The starting design is a 118-residue nanobody against a DUF732 domain-containing protein from Mycobacteriaceae.

Target: MDKIKMLMTILAGAGVALWTAGVATADDYMFLDEVRQKVGAPISAEHALKLGHVACDAIRDGVNSGLSFGSARAKADEAVGWAQQDMGLSMSMPDGMFLVEAAEHQLC

Starting design: QWQLVESGGGLVQAGGSLRLSCTASGFTGDIYTTGWYRQTAGNEREWVASIYFDGLTEYADSVKGRFTISRDNAKNTVYLQMNSLKPEDTAVYYCATRTLSLYGYRSWGQGTPVTVSS

Predicted starting complex, target first:
Amino acid sequence: MDKIKMLMTILAGAGVALWTAGVATADDYMFLDEVRQKVGAPISAEHALKLGHVACDAIRDGVNSGLSFGSARAKADEAVGWAQQDMGLSMSMPDGMFLVEAAEHQLC
Amino acid sequence: QWQLVESGGGLVQAGGSLRLSCTASGFTGDIYTTGWYRQTAGNEREWVASIYFDGLTEYADSVKGRFTISRDNAKNTVYLQMNSLKPEDTAVYYCATRTLSLYGYRSWGQGTPVTVSS
């Protein structure tokens, strides 16, 4: 059970993960473009995409658990706040919220 | 799979109005969000407005107060009412939708051109 949960990100659709792992999508470029415009502090594309997926996962989990969209967004703001701290970034709270907005518009 | 068809684009004078339609066909899941985007030559697609599953709407700052997004679930259609059009609104307009069953996958229409003459 726990091994399946730990491997789900890697092995869930293993062939699918391989075809997406090395290819930037149009959604990725549009997300990164919005991040460049709205997030004040510089952030690498790699870090921005990781945080964007954290936001998307939090929104999806919130909506699937019955939250309104606004409440799911608040959970995503929190998740990105913790994730950027874990990644050693120094993002302000407004910058984190702008990144979550960009993810919702372009990535999620 | 399923398809989006945009319509309602055209040529209009500055200050005028257009209503764009985005009609979904062939899909088998509940739509999570539908958004309008626009693209000018040499630029990335820009987000314009979104409507979410629970009816919440959001707008880009550049269109707030002029554009209104709405949905008719009986027709599987999302509208973008564009008022007080400016030459800067000239672009190809695209709609895109997402369902919760295909996380991260966004289906696009082919676009409808809008030209706003001065």

The nanobody sits on a mostly helical surface. Its framework covers target M30, CDR2 gathers around target F69, and CDR3 reaches target R60 and the C-terminal C108. All structures and binding effects here are computed, not measured, and may be mistaken. Numbering is sequential along each chain, and residues belong to the binder unless marked as the target's.

## Candidate 1: F53I

F53 in CDR2 rests against target V63 and F69. Predicted affinity following F53I decreases sharply from the start. No reliable pose emerges, but isoleucine may be too short to replace the ring.

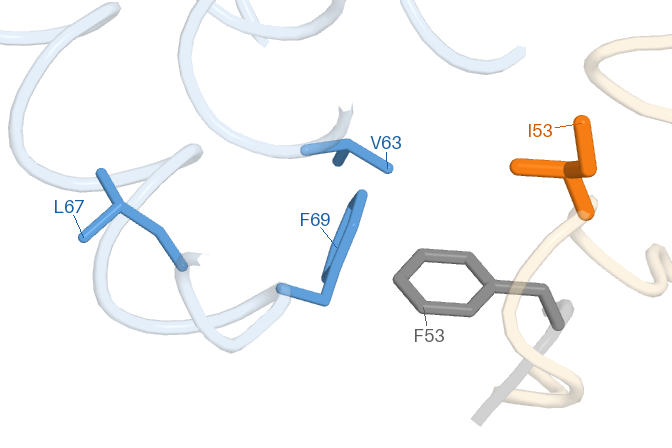
F53I near target V63, L67 and F69, with the old side chain gray, the new one orange and target residues blue. In every panel, a dashed line is a polar contact in that particular model; the text goes by what most predictions agree on, which may be fewer bonds.

## Candidate 2: Y52W

Neighbouring Y52 lies against target F69 and E104. With Y52W, modelled binding goes down a long way. The pose is uncertain, though the larger indole could crowd the site.

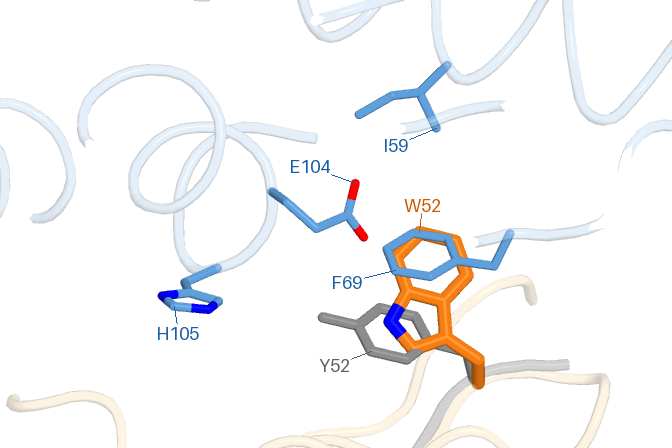
Y52W laid onto the earlier pose, with target I59, F69, E104 and H105.

## Candidate 3: Y52T

Y52T instead puts a small side chain where tyrosine meets target F69 and E104. The mutation severely compromises predicted affinity. Again there is no dependable pose, but the two results suggest a need for tyrosine's particular shape.

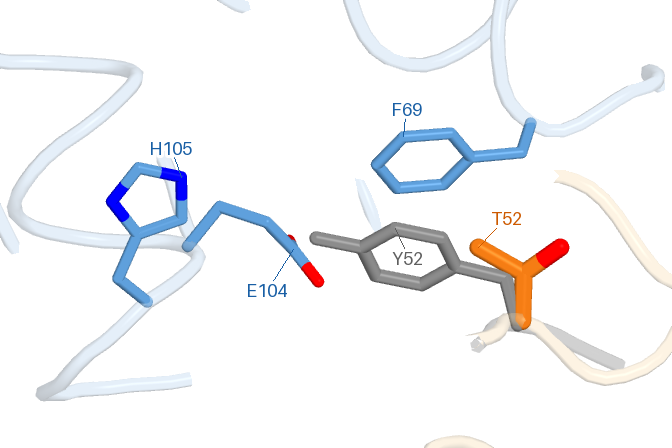
Y52T laid onto the earlier pose, with target F69, E104 and H105.

## Candidate 4: R98M

R98 in CDR3 touches target C108 and hydrogen-bonds to its backbone. Grafting R98M onto the starting design loosens its predicted grip. The complex cannot be placed confidently; my guess is that the target's C-terminal carboxylate prefers a cation nearby.

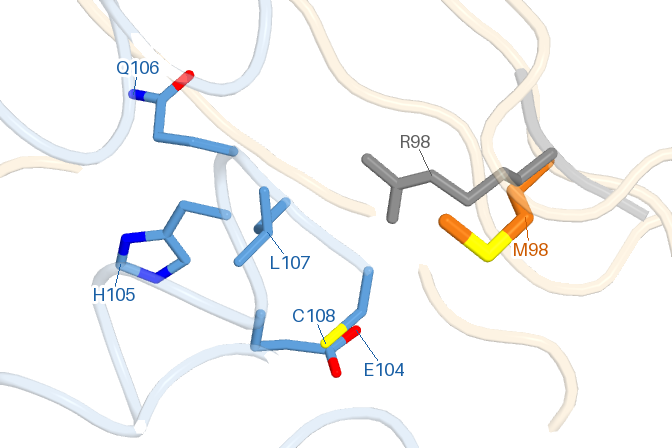
R98M laid onto the earlier pose, with target E104 through C108.

## Candidate 5: Y105R

Y105 in CDR3 has no stable contact with the target. Y105R: a far better binder by prediction, and now the current lead. The arginine has no steady partner either, although L102 picks up target R60. Longer-range attraction to target D27 may contribute.

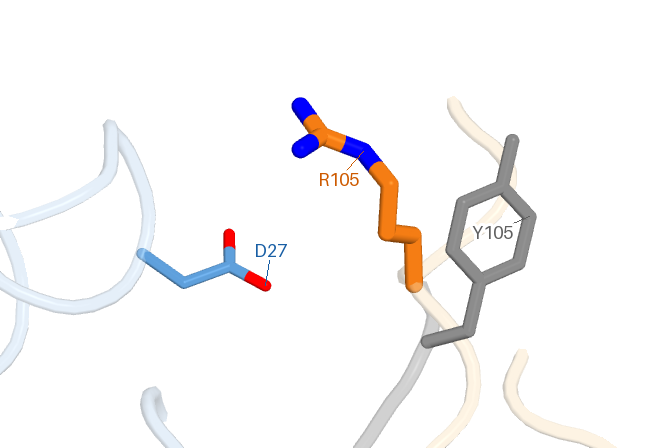
Y105R with target D27.

## Candidate 6: E58Q

E58 in CDR2 forms a salt bridge with target R73 and a hydrogen bond with target H105. Relative to the current lead, computed affinity following E58Q decreases greatly. Glutamine only grazes the site, and framework E44 loses target D33. Since size hardly changes, the missing charge is the likely cause.

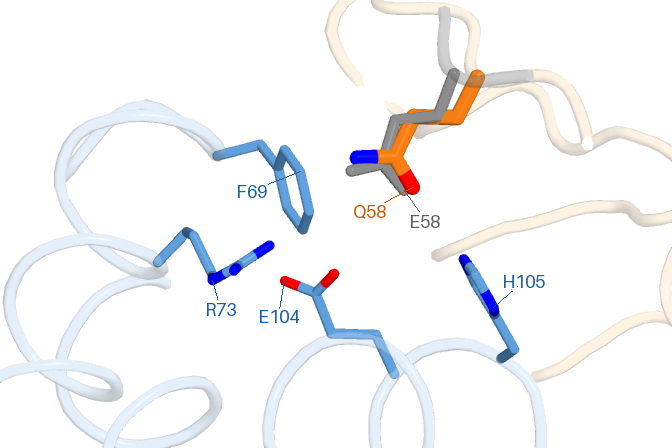
E58Q with target F69, R73, E104 and H105.

## Candidate 7: L56H

L56 in CDR2 leans on target F69. With L56H, predicted binding goes up, and the mutation is kept. Histidine holds the same contact, and E58 now touches that ring too. A flat imidazole may suit the aromatic surface better than branched leucine.

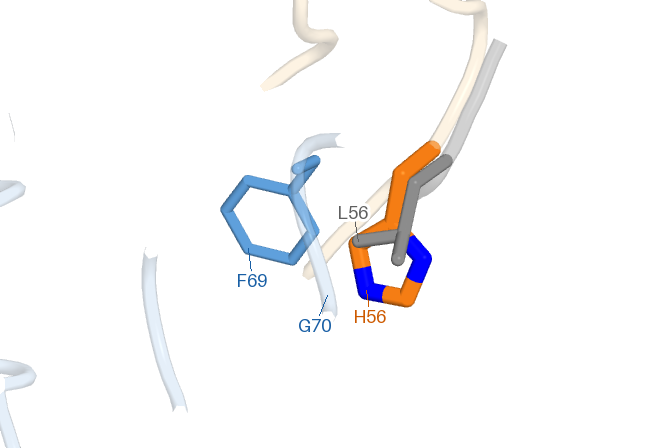
L56H with target F69 and G70.

## Candidate 8: R98Y

In the current lead, R98 pairs with target D27 and bonds to the backbone of target Q106 and C108. The R98Y mutation badly compromises expected affinity. Without a trustworthy pose, I can only infer that a neutral ring cannot sustain this polar network.

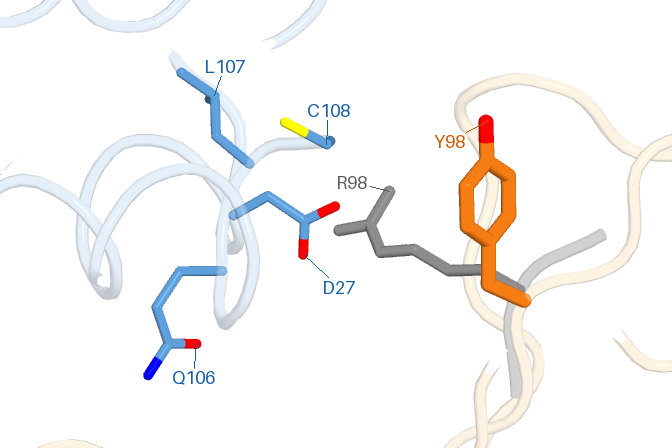
R98Y laid onto the earlier pose, with target D27, Q106, L107 and C108.

## Candidate 9: L102K

L102 in CDR3 no longer has a steady contact at this stage. Grafting L102K onto the current lead improves its modelled grip, so it carries forward. K102 and L100 both settle against target R60, and Y32 in CDR1 gains target I59. Lysine and arginine are both positive, so the benefit at target R60 presumably comes from packing.

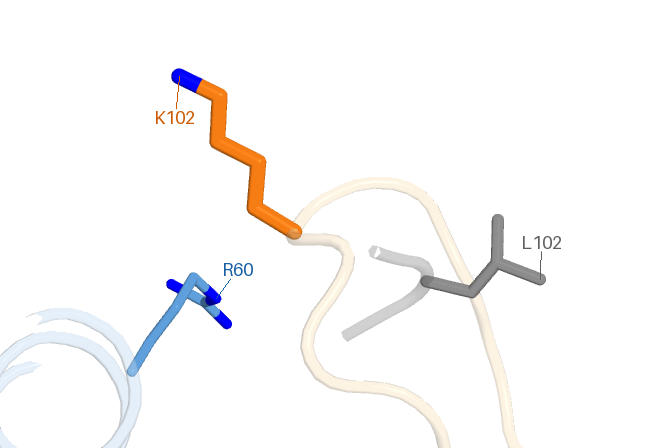
L102K with target R60, the old binder laid onto the new pose.

## Candidate 10: R106I

R106 in CDR3 forms a salt bridge with target D27 and hydrogen bonds with target H105 and Q106. R106I: a much worse predicted binder. Isoleucine finds no lasting contact, and R98 loses its bond to target C108. Arginine's reach and polar tip probably both matter.

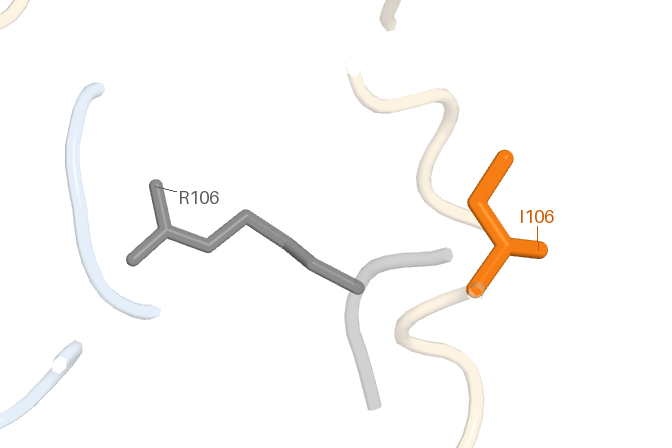
R106I, with the old binder laid onto the new pose.

## Candidate 11: R98K

R98 now bonds to the backbone of target E104 and C108. Predicted affinity following R98K increases, making this the current lead. Lysine lies against target C108 without those bonds, and R106 takes over bonding to that residue's backbone. R106 also gives up its links to target D27 and the target Q106 backbone, while Y52 leaves target E104. This mixed exchange does not clearly explain the gain; perhaps a slimmer cation fits better.

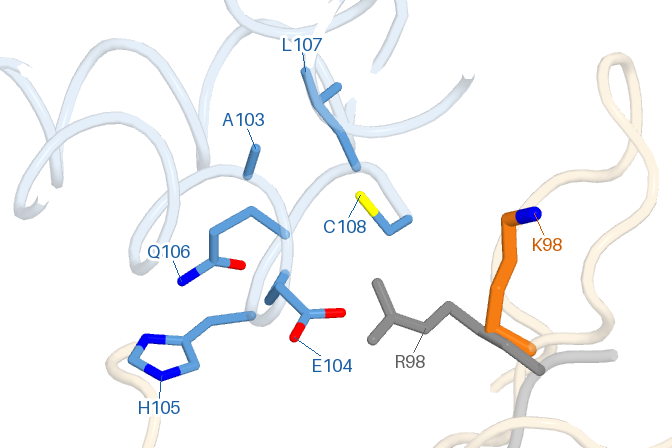
R98K with target A103 through C108.

## Candidate 12: F53I

F53I returns in the current lead, where the ring spans target V63, S68 and F69. Computed binding goes down. Isoleucine makes no consistent contact, which again suggests insufficient reach. Y32 gains target V63 and Y52 regains target E104, apparently without compensating.

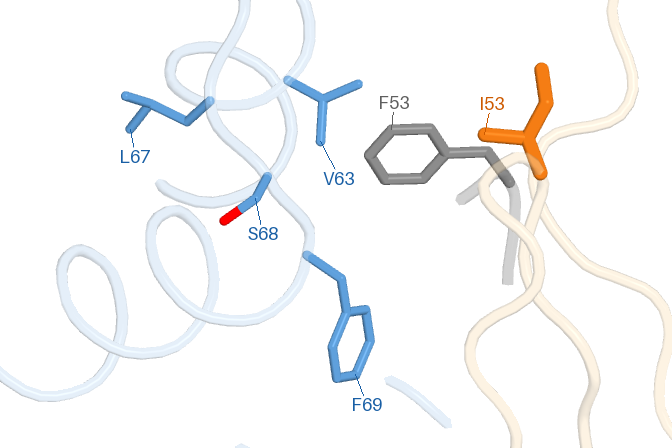
F53I with target V63, L67, S68 and F69.

## Candidate 13: T99P

T99 in CDR3 has no regular partner on the target. The T99P mutation heavily compromises predicted affinity. The new residue makes a backbone hydrogen bond to target R60, and Y32 adds contacts, but L100 loses its packing against target R60 and V63. Proline's restricted backbone probably reshapes the loop at its neighbour's expense.

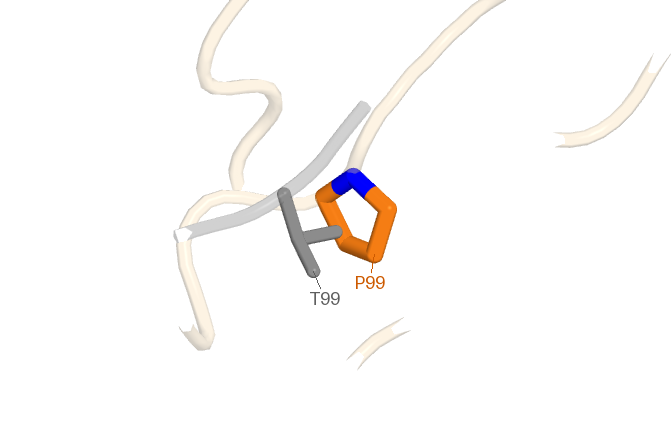
Close-up of T99P.

## Candidate 14: Y52H

Y52 currently touches just target F69. Putting Y52H into the current lead greatly loosens its expected grip. Histidine keeps that contact, but hydrogen bonds from Y32 to target E104 and from E58 to target H105 disappear, and E58 sits near the like-charged target E104. Tyrosine seems to organize the polar groups around it.

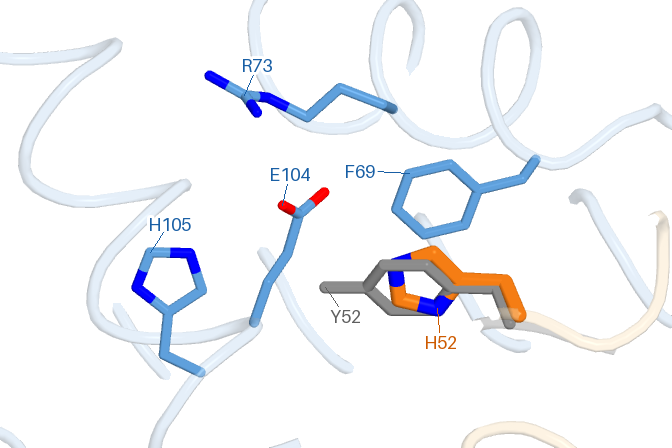
Y52H with target F69, R73, E104 and H105.

## Candidate 15: R105N

R105 still has no fixed target contact. R105N: a far worse binder in the model. Asparagine merely brushes target D27, and among other shifts K102 leaves target R60 and R106 loses its bond to target C108. The result fits a role for positive charge here.

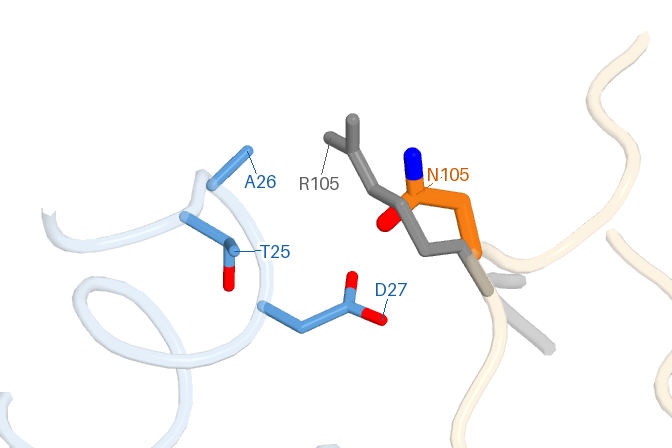
R105N with target T25, A26 and D27.

## Candidate 16: E58L

E58L removes the carboxylate that engages target R73 and H105. Against the current lead, predicted affinity decreases steeply. No convincing pose results, but leucine, like glutamine, cannot form the salt bridge, which is the likely problem.

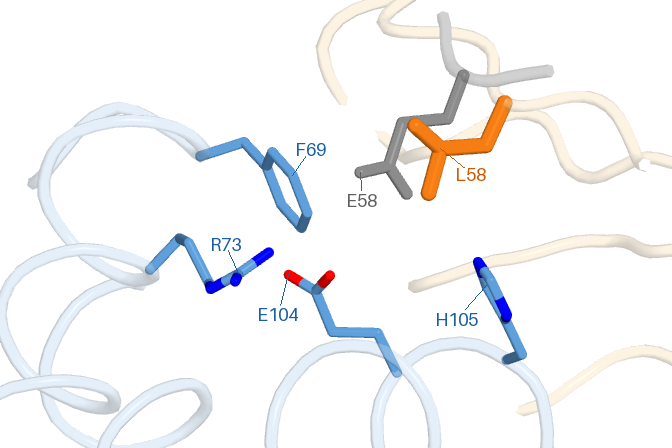
E58L laid onto the earlier pose, with target F69, R73, E104 and H105.

## Candidate 17: R105F

R105F swaps the unpartnered arginine for an aromatic ring. Modelled binding goes down markedly. Phenylalanine also stays unengaged, L100 loses target R60, and R106 shifts from target C108 back to target D27. With tyrosine, asparagine and phenylalanine all trailing arginine, charge is the simplest inference, though no direct contact establishes it.

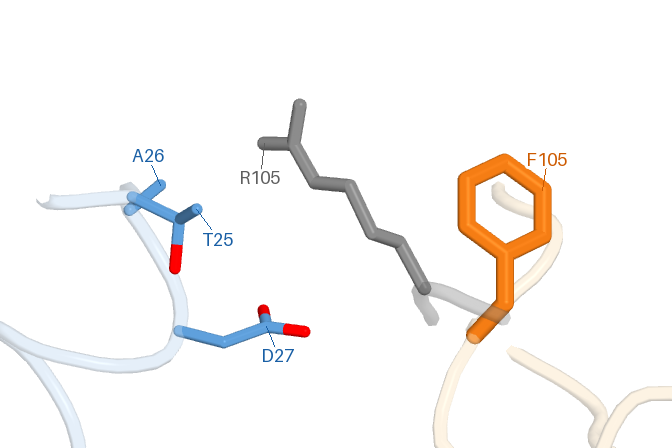
R105F with target T25, A26 and D27.

## Candidate 18: R106E

R106 lies along target Q106 and bonds to the backbone of target H105 and C108. The R106E mutation strongly compromises computed affinity. Glutamate ends up near target D27, and F53 loses target S68 and F69. Repulsion between the acids probably compounds the loss of hydrogen-bond donors.

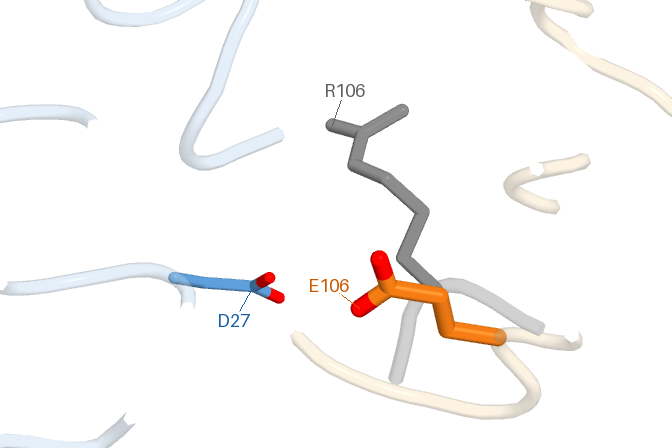
R106E with target D27, the old binder laid onto the new pose.

## Candidate 19: K98E

K98 rests against target C108. Grafting K98E onto the current lead drastically loosens its predicted grip. The pose is unresolved, but an acid would plausibly be repelled by the target's C-terminus.

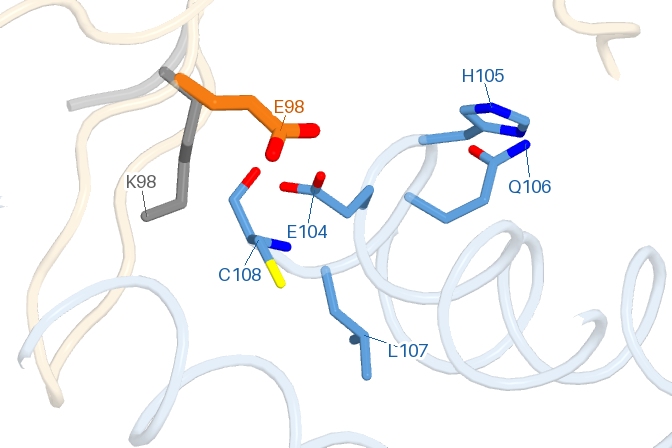
K98E laid onto the earlier pose, with target E104 through C108.

## The best design and what the target favors

The top-ranked design carries L56H/R98K/L102K/Y105R. It has a confidently modelled interface and is predicted to bind far better than the start.

Final design: QWQLVESGGGLVQAGGSLRLSCTASGFTGDIYTTGWYRQTAGNEREWVASIYFDGHTEYADSVKGRFTISRDNAKNTVYLQMNSLKPEDTAVYYCATKTLSKYGRRSWGQGTPVTVSS

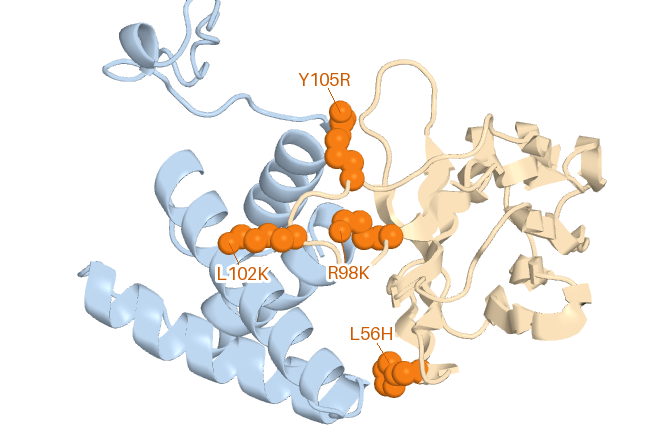
The final complex, with the target pale blue, the binder pale orange and side chains that differ from the start as orange spheres.

Around target F69, the predictions favor rings in CDR2: tyrosine at 52, phenylalanine at 53 and histidine at 56, with glutamate at 58 to engage target R73 and H105. Near target D27 and the C-terminus, they favor a positive CDR3, with lysine at 98 and arginine at 105 and 106, even though 105 makes no steady contact. Lysine is preferred to leucine at 102, joining L100 against target R60. Framework Y37, R45 and W108 cover target M30 in both the starting and final models, but were never varied.

The predictions argue against neutral or acidic residues at 98 and 106, neutral ones at 58 and 105, replacing the rings at 52 and 53, and proline at 99.